Side-chain swaps in a minibinder against CtsR

The target was the putative transcriptional regulator CtsR from Eubacteriales, possibly a single domain of it.

Target sequence: MSVLSDHIEDFIKELMTEADGMAELQRNELAQKFNCAPSQINYVLTTRFSPNRGYITQSRRGGGGYIRVIRLNIDKCDYVSQVIEQNLRHGINMRQATELIEGLVQTGLIGNGMKNVLLAAISDRALIAAPEQRNELRSSILREILASVLLREDE

Starting binder: MSEAIEEALKAFKEIADEGFSEEELKLLSDDAGFVLAVVALNFLKRGISKEPVKAMVKIFKEQLKEQ

A model of the two together, with the target as the first chain:
């Protein structure tokens, strides 16, 4: 079920990349393509393409299961501020940080090179001698990097 | 490499008594230098000992060798 959800998510994201941030979907066509119930498609849309993840979904009147998924055009400064407020005001563990960094790559805020460097720098292995401060250090480092990314864009 | 990053990396070497050679510094990407600078400043602010700094240096050197 989760593997299927990942495949559906990847396909929808691929469609959005080709269509400049918008995909129009027929629920029944996707269900047929992935050999699943339309309810599984609805599950993916509600859990993986929510407003908290930067998406809007719209149903069309009389559309026979037609759904439009739109990636929000979020100002970079507003996005970074939101990430800091929701995720980085307290310590985070390695799993949480990895998910956050992967999302930053997906939105285009950082590249894969920066991702690899950050994952190395905040790893449990890198922070092994500071076990009680590890989560707060991880959070502090990420806050500083995100703030600096904003400054580099202004230059 | 910016002046601020160079100053942070110099402090990194002073804290750990180990650092990157000139050849290793040339192999570090700008991103790696920047992140290491941020780490060094965070460690200094918190009074963290040199062992975490040594661990960080070791990890980045391993990544350079794997390139």
């Amino acid at each position: 079920m989760s593997v299927l959800s990942d495949h559906i998510e990847d396909f929808i994201k691929e469609l959005m990349t080709e269509a400049d941030g918008m995909a129009e979907l027929q629920r029944n066509e996707l269900a047929q393509k992935f050999n699943c119930a339309p309810s599984q498609i609805n599950y993916v849309l509600t859990t993986r393409f929510s407003p908290n993840r930067g998406y809007i979904t719209q149903s069309r009147r009389g559309g026979g299961g037609y759904i439009r998924v739109i990636r929000l055009n979020i100002d970079k400064c507003d996005y970074v501020s939101q990430v800091i407020e929701q995720n980085l005001r307290h310590g985070i563990n390695m799993r949480q940080a990895t998910e956050l960094i992967e999302g930053l790559v997906q939105t285009g805020l950082i590249g894969n090179g920066m991702k690899n460097v950050l994952l190395a720098a905040i790893s449990d292995r890198a922070l092994i001698a500071a076990p009680e401060q590890r989560n707060e250090l991880r959070s502090s480092i990420l806050r500083e990097i995100l703030a600096s990314v904003l400054l580099r864009e202004d230059e | 490499m910016s002046e601020a990053i160079e100053e942070a990396l110099k402090a990194f070497k002073e804290i750990a008594d180990e650092g990157f050679s000139e050849e290793e510094l040339k192999l570090l990407s700008d991103d790696a230098g920047f992140v290491l600078a941020v780490v060094a400043l965070n460690f200094l602010k918190r009074g963290i000992s040199k062992e975490p700094v040594k661990a960080m240096v070791k990890i980045f050197k391993e990544q350079l060798k794997e390139q």

All structures and binding effects described here were predicted by computation, and none was measured in a laboratory.

Variant 1. R46I — predicted call: worse than the starting design, which served as the template (the best design so far). In the binder's third helix, R46 had rested against target L137, close to the like charge of target R143. Isoleucine removed that possible repulsion, yet the complex could no longer be modelled with confidence. The reach or polar tip of arginine may have been worth more than the repulsion cost.

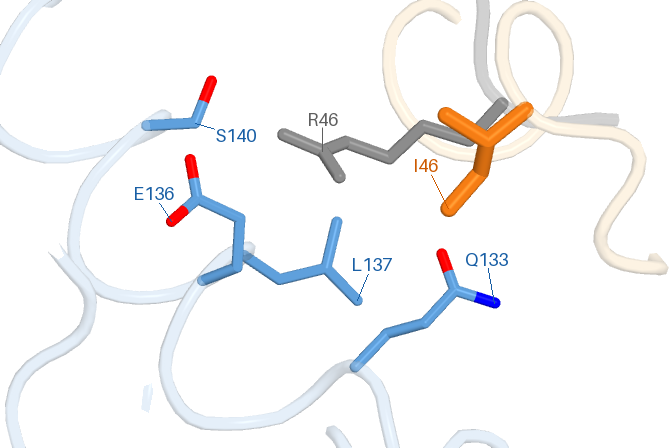
R46I laid onto the template's pose, with the old side chain in gray, the new one in orange and target residues Q133, E136, L137 and S140 in blue. Each close-up shows one of several predicted models, with close polar atoms joined by dashes; some don't hold up in repeat predictions, and the text doesn't count them.

Variant 2. The F60L variant was expected to show weaker binding than the template. From the binder's fourth helix, F60 had lain across target V117 and A121, and with leucine no reliable binding position emerged. Small target side chains like these leave room for a broad ring, and leucine, though still hydrophobic, probably filled the space less well.

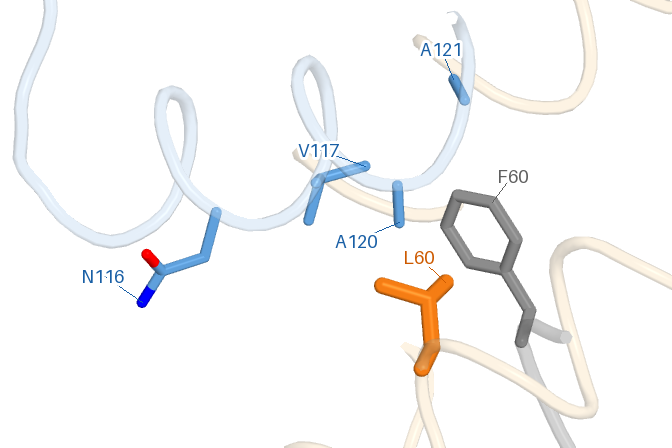
F60L with target residues N116, V117, A120 and A121.

Variant 3. In terms of predicted binding, K45R was neither a gain nor a loss relative to the template. In the third helix, K45 had only grazed target E144, whereas arginine formed a salt bridge with it. An exposed charge pair can give back much of its attraction in lost hydration and mobility, which may explain the lack of benefit. The template kept lysine.

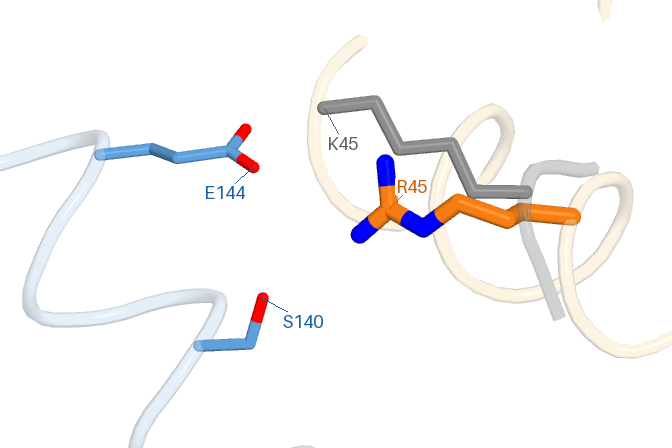
K45R with target residues S140 and E144.

Variant 4. With V35Y in place, the binder was predicted to underperform the template by a wide margin. V35, in the third helix, had nestled among target M114, V117 and L118. The tyrosine variant had no dependable docked structure. A compact hydrophobic side chain suited this cluster, and a large ring with a hydroxyl was likely too much to accommodate.

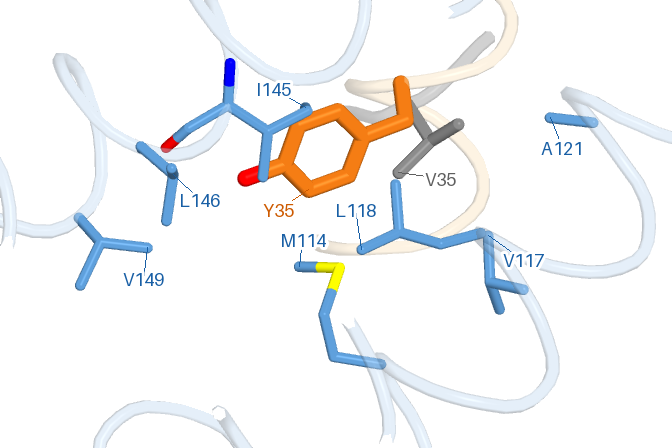
V35Y laid onto the template's pose, with target residues M114, V117, L118, A121, I145, L146 and V149.

Variant 5. E62K, when placed in the template, shifted predicted binding very unfavorably. E62, in the fourth helix, had formed a salt bridge with target R125. Lysine put a positive charge where the arginine's negative partner had been, and the binder's placement became uncertain. Losing the pairing was a plausible cause, though this swap alone could not separate that loss from added repulsion.

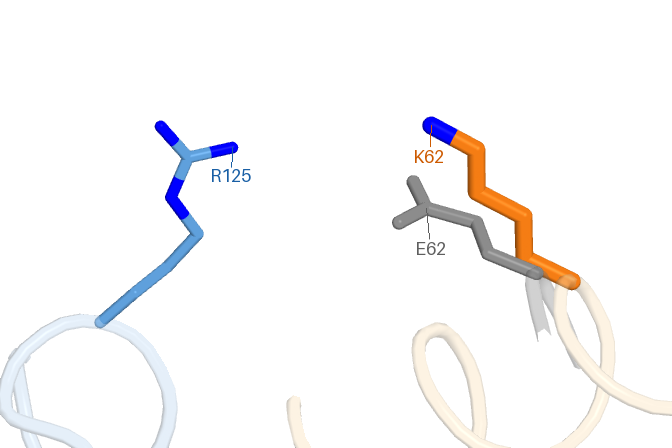
E62K with target residue R125.

Variant 6. On the matter of F34D, predicted binding suffered. The ring of F34, in the third helix, had covered target I145 and S148. Aspartate offered a short, charged side chain in its place, and the model could not settle on a complex. Presumably this patch needed nonpolar cover that a carboxylate could not supply.

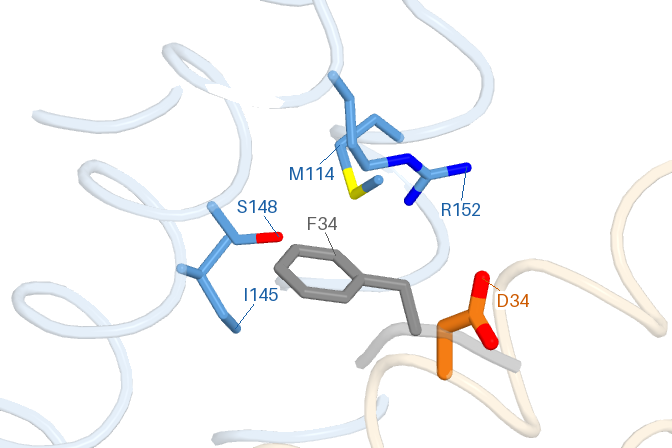
F34D with target residues M114, I145, S148 and R152.

Variant 7. D31E — predicted call: worse. In the third helix, D31 had both leaned on target M114 and formed a salt bridge with target R152. Glutamate retained the M114 contact but lost the bridge. Since the charge was unchanged, the extra methylene apparently carried the carboxylate out of position for the arginine.

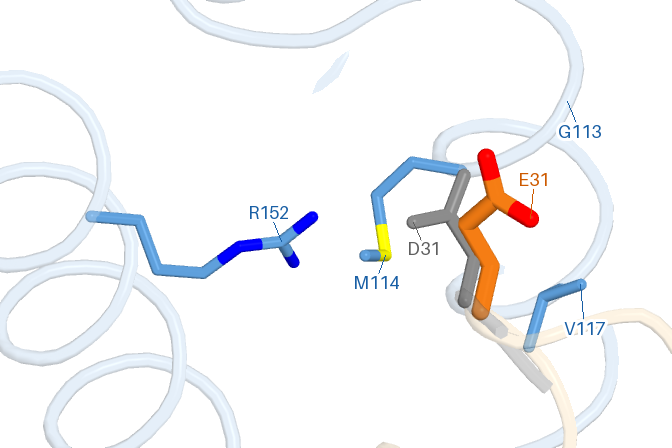
D31E with target residues G113, M114, V117 and R152.

Variant 8. The A32I variant was expected to bind much more weakly than the template. A32, in the third helix, had sat against target V117, and isoleucine left the binder without a trustworthy fit. Alanine lets helices approach closely, so a bulkier, branched side chain may have held the surfaces apart despite being more hydrophobic.

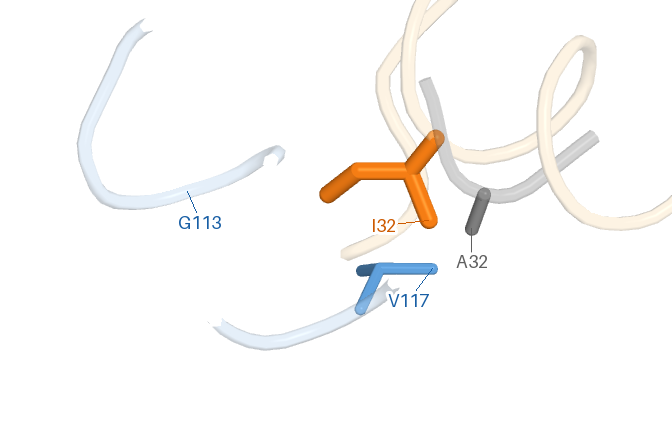
A32I with target residues G113 and V117.

Variant 9. In terms of predicted binding, A55L was a step backward from the template. In the fourth helix, A55 had made only glancing contact with target R125 and A126. Leucine might have filled out that contact, but the resulting complex was poorly determined. The light touch evidently did not mean that there was room for a larger residue.

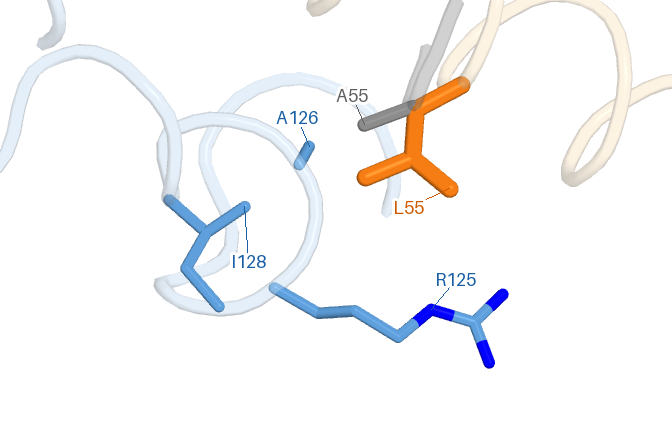
A55L with target residues R125, A126 and I128.

Variant 10. With I59Y in place, the binder was computed to underperform the template. I59, in the fourth helix, had fitted against target A120, R125 and A126. No convincing arrangement was found with tyrosine. The shallow surface formed by the alanines and the arginine probably matched an aliphatic side chain better than a long, rigid ring.

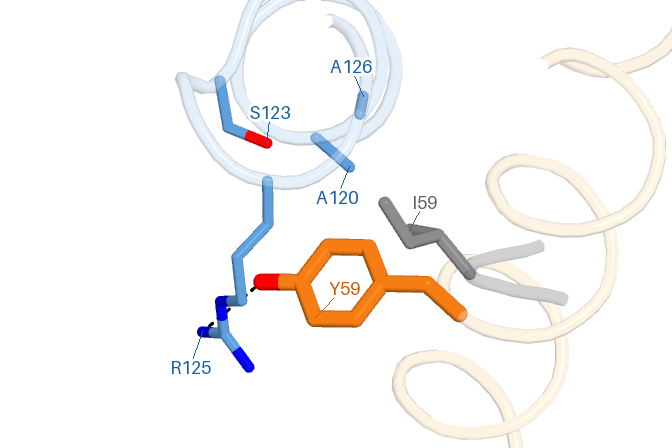
I59Y with target residues A120, S123, R125 and A126.

Variant 11. N42P, when placed in the template, shifted predicted binding unfavorably. N42 had made a hydrogen bond to target S140, and with proline the docking was unresolved. Proline cannot make that side-chain bond, and it also lacks the backbone NH needed within the third helix. Either the lost bond or a distorted helix could have been responsible.

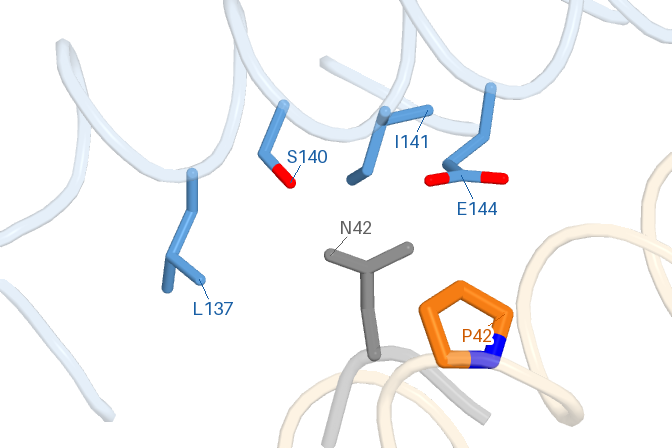
N42P with target residues L137, S140, I141 and E144.

Variant 12. On the matter of E62I, predicted binding suffered heavily. Isoleucine could not replace the salt bridge from E62 to target R125, and again no secure binding mode appeared. Because a neutral residue fell into the same range as lysine, the missing acidic partner explained both results better than repulsion alone.

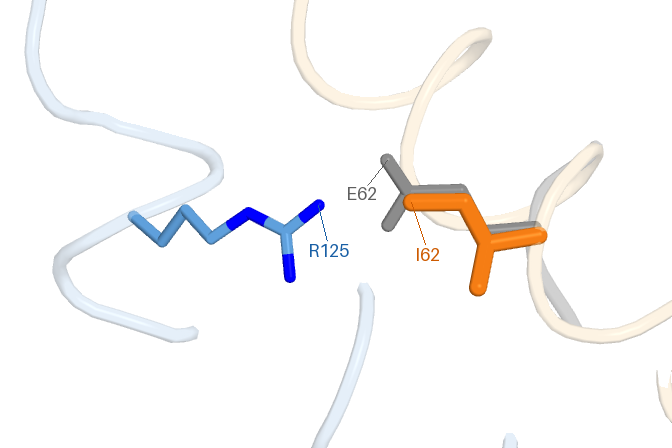
E62I laid onto the template's pose, with target residue R125.

Variant 13. D31T — predicted call: far worse. Threonine removed the charge that D31 had presented to target R152 while lying against M114, and the complex became too uncertain to read contacts from. Glutamate had at least stayed docked. Together, the swaps suggested that this position needed both a negative charge and aspartate's short reach.

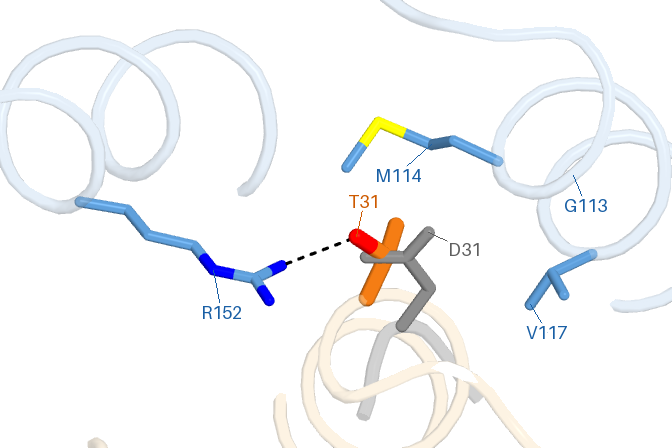
D31T with target residues G113, M114, V117 and R152.

Variant 14. The F60W variant was expected to show far weaker binding than the template. Tryptophan kept an aromatic side chain where F60 had met target V117 and A121, but yielded no credible complex. With the smaller leucine also unfavorable, the site seemed to select for shape, and the double ring was probably too large.

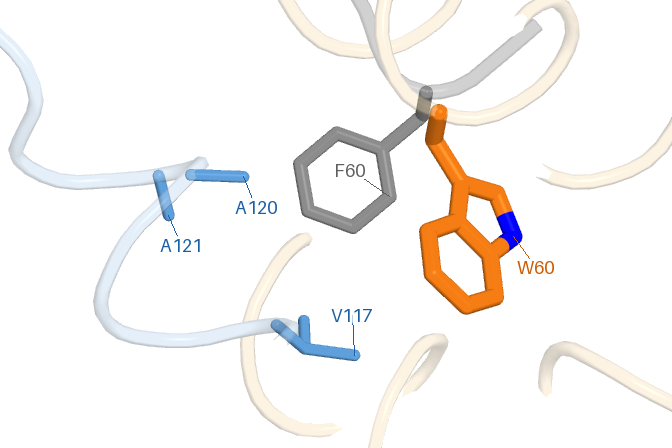
F60W with target residues V117, A120 and A121.

Variant 15. In terms of predicted binding, F60H was a long step backward from the template. Histidine brought a flat but smaller and more polar ring to the target's V117 and A121, which offer no side-chain hydrogen-bond partners. Its placement was also doubtful. All the swaps here pointed to phenylalanine's combination of size, flatness and nonpolar character.

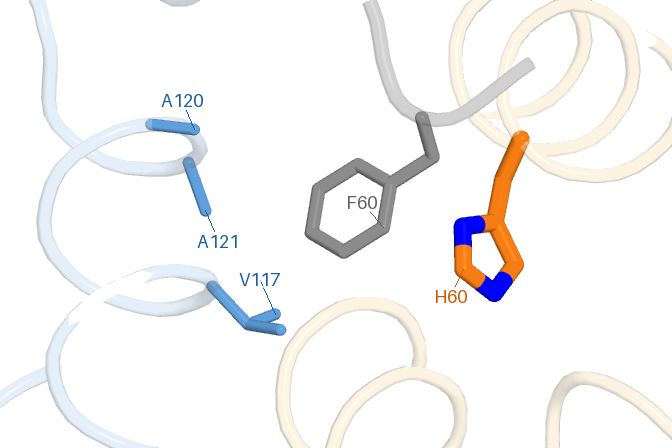
F60H with target residues V117, A120 and A121.

Variant 16. With V39T in place, the binder was predicted to outperform the template by a wide margin. In the third helix, threonine packed against target I141 just as valine had, with nearly the same shape but a hydroxyl replacing a methyl. Around it, binder N42 gained contact with target E144, F43 with I141, and A55 with A126. Binder R46 lost contact with target L137, P52 with A129, and M56 with A126. The binder appeared to have reseated slightly, although these exchanges did not explain so large a gain. V39T was carried forward as the new template.

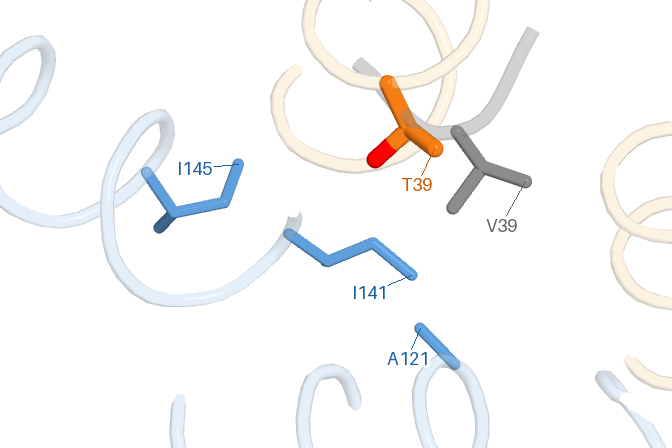
V39T with target residues A121, I141 and I145.

Variant 17. I48L, when placed in the V39T template, shifted predicted binding favorably. In the loop between the third and fourth helices, I48 had packed against target L137, which leucine merely brushed. Meanwhile, binder F60 gained contact with target A120. Moving the side chain's branch may have eased the loop and let the fourth helix settle, but the local contact did not account for the improvement. I48L joined V39T in the template.

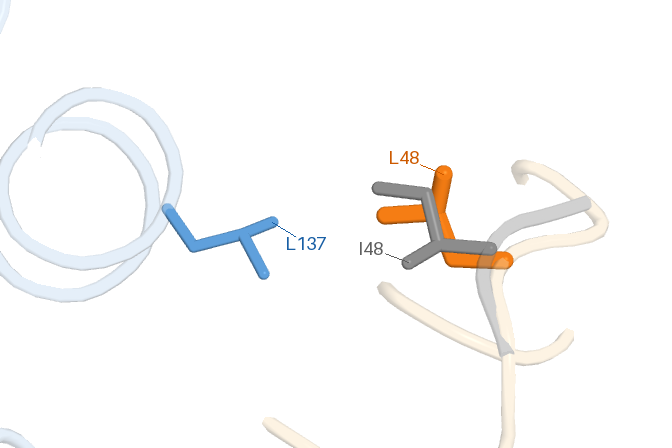
I48L with target residue L137.

Variant 18. On the matter of Q63L, predicted binding suffered badly. In this template, Q63 of the fourth helix had scarcely reached target A120, whereas leucine packed against both V117 and A120. Binder N42 also gained a hydrogen bond to target S140, F43 a contact with L127, and K45 a salt bridge with E144. However, binder V38 lost contact with target S148, F43 with I141, and E51 with A129. The added packing may have pulled the binder out of a better seating, though the contacts alone did not explain the drop. The template kept glutamine.

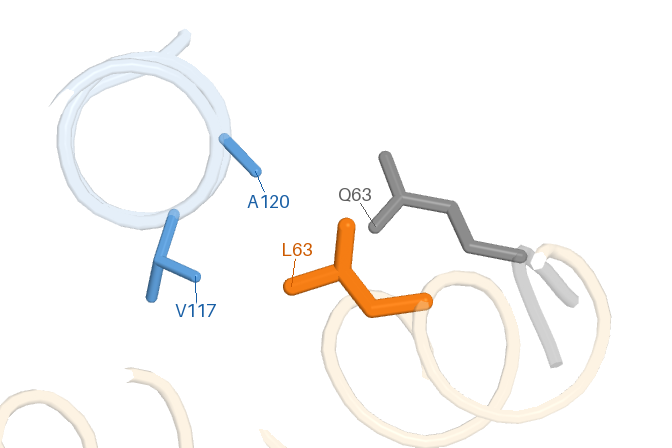
Q63L with target residues V117 and A120.

The best design overall carried V39T and I48L. It was predicted to bind far better than the starting design, and its interface was modelled with confidence.

Final binder: MSEAIEEALKAFKEIADEGFSEEELKLLSDDAGFVLAVTALNFLKRGLSKEPVKAMVKIFKEQLKEQ

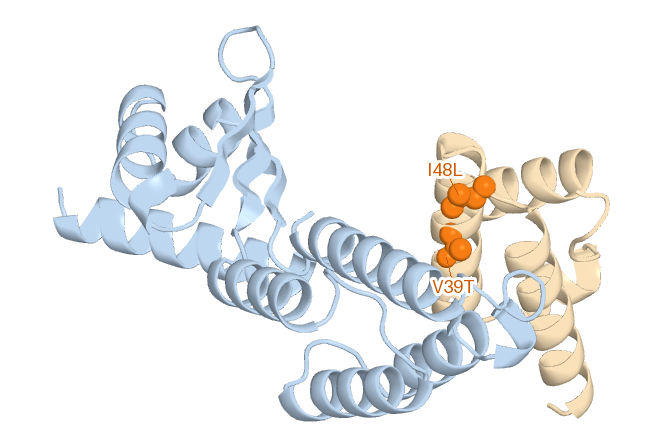
The whole final complex, with the target in pale blue, the binder in pale orange and the side chains that differ from the start as orange spheres.

The predictions favored a binder whose third and fourth helices fitted closely against a mostly hydrophobic, helical face of the target. On the third helix, that meant a small A32 against target V117, a compact V35 among M114, V117, L118 and I145, and an aromatic F34 over M114, S148, V149 and R152. Binder V38 and F43 extended this packing toward target I145 and L137, although neither was varied. On the fourth helix, the preferred residues were a small A55 at target A126, an aliphatic I59 at R125 and A126, and phenylalanine at position 60 over V117 and A120.

The models also favored acidic anchors, with aspartate at binder position 31 for target R152 and glutamate at 62 for target R125. Binder R46, which ended up hydrogen-bonded to target S140, was preferred over isoleucine. The predicted gains came from swaps that preserved size: threonine at 39 against target I141, and leucine at 48 in the loop.

The changes to avoid, on these predictions, were added bulk at binder positions 32, 35, 55 and 59, loss of either acidic anchor, a charge in place of F34, proline within the third helix, and leucine at 63. New contacts were a poor guide by themselves, since the salt bridge from K45R brought no predicted benefit and the extra packing from Q63L came with a large predicted loss.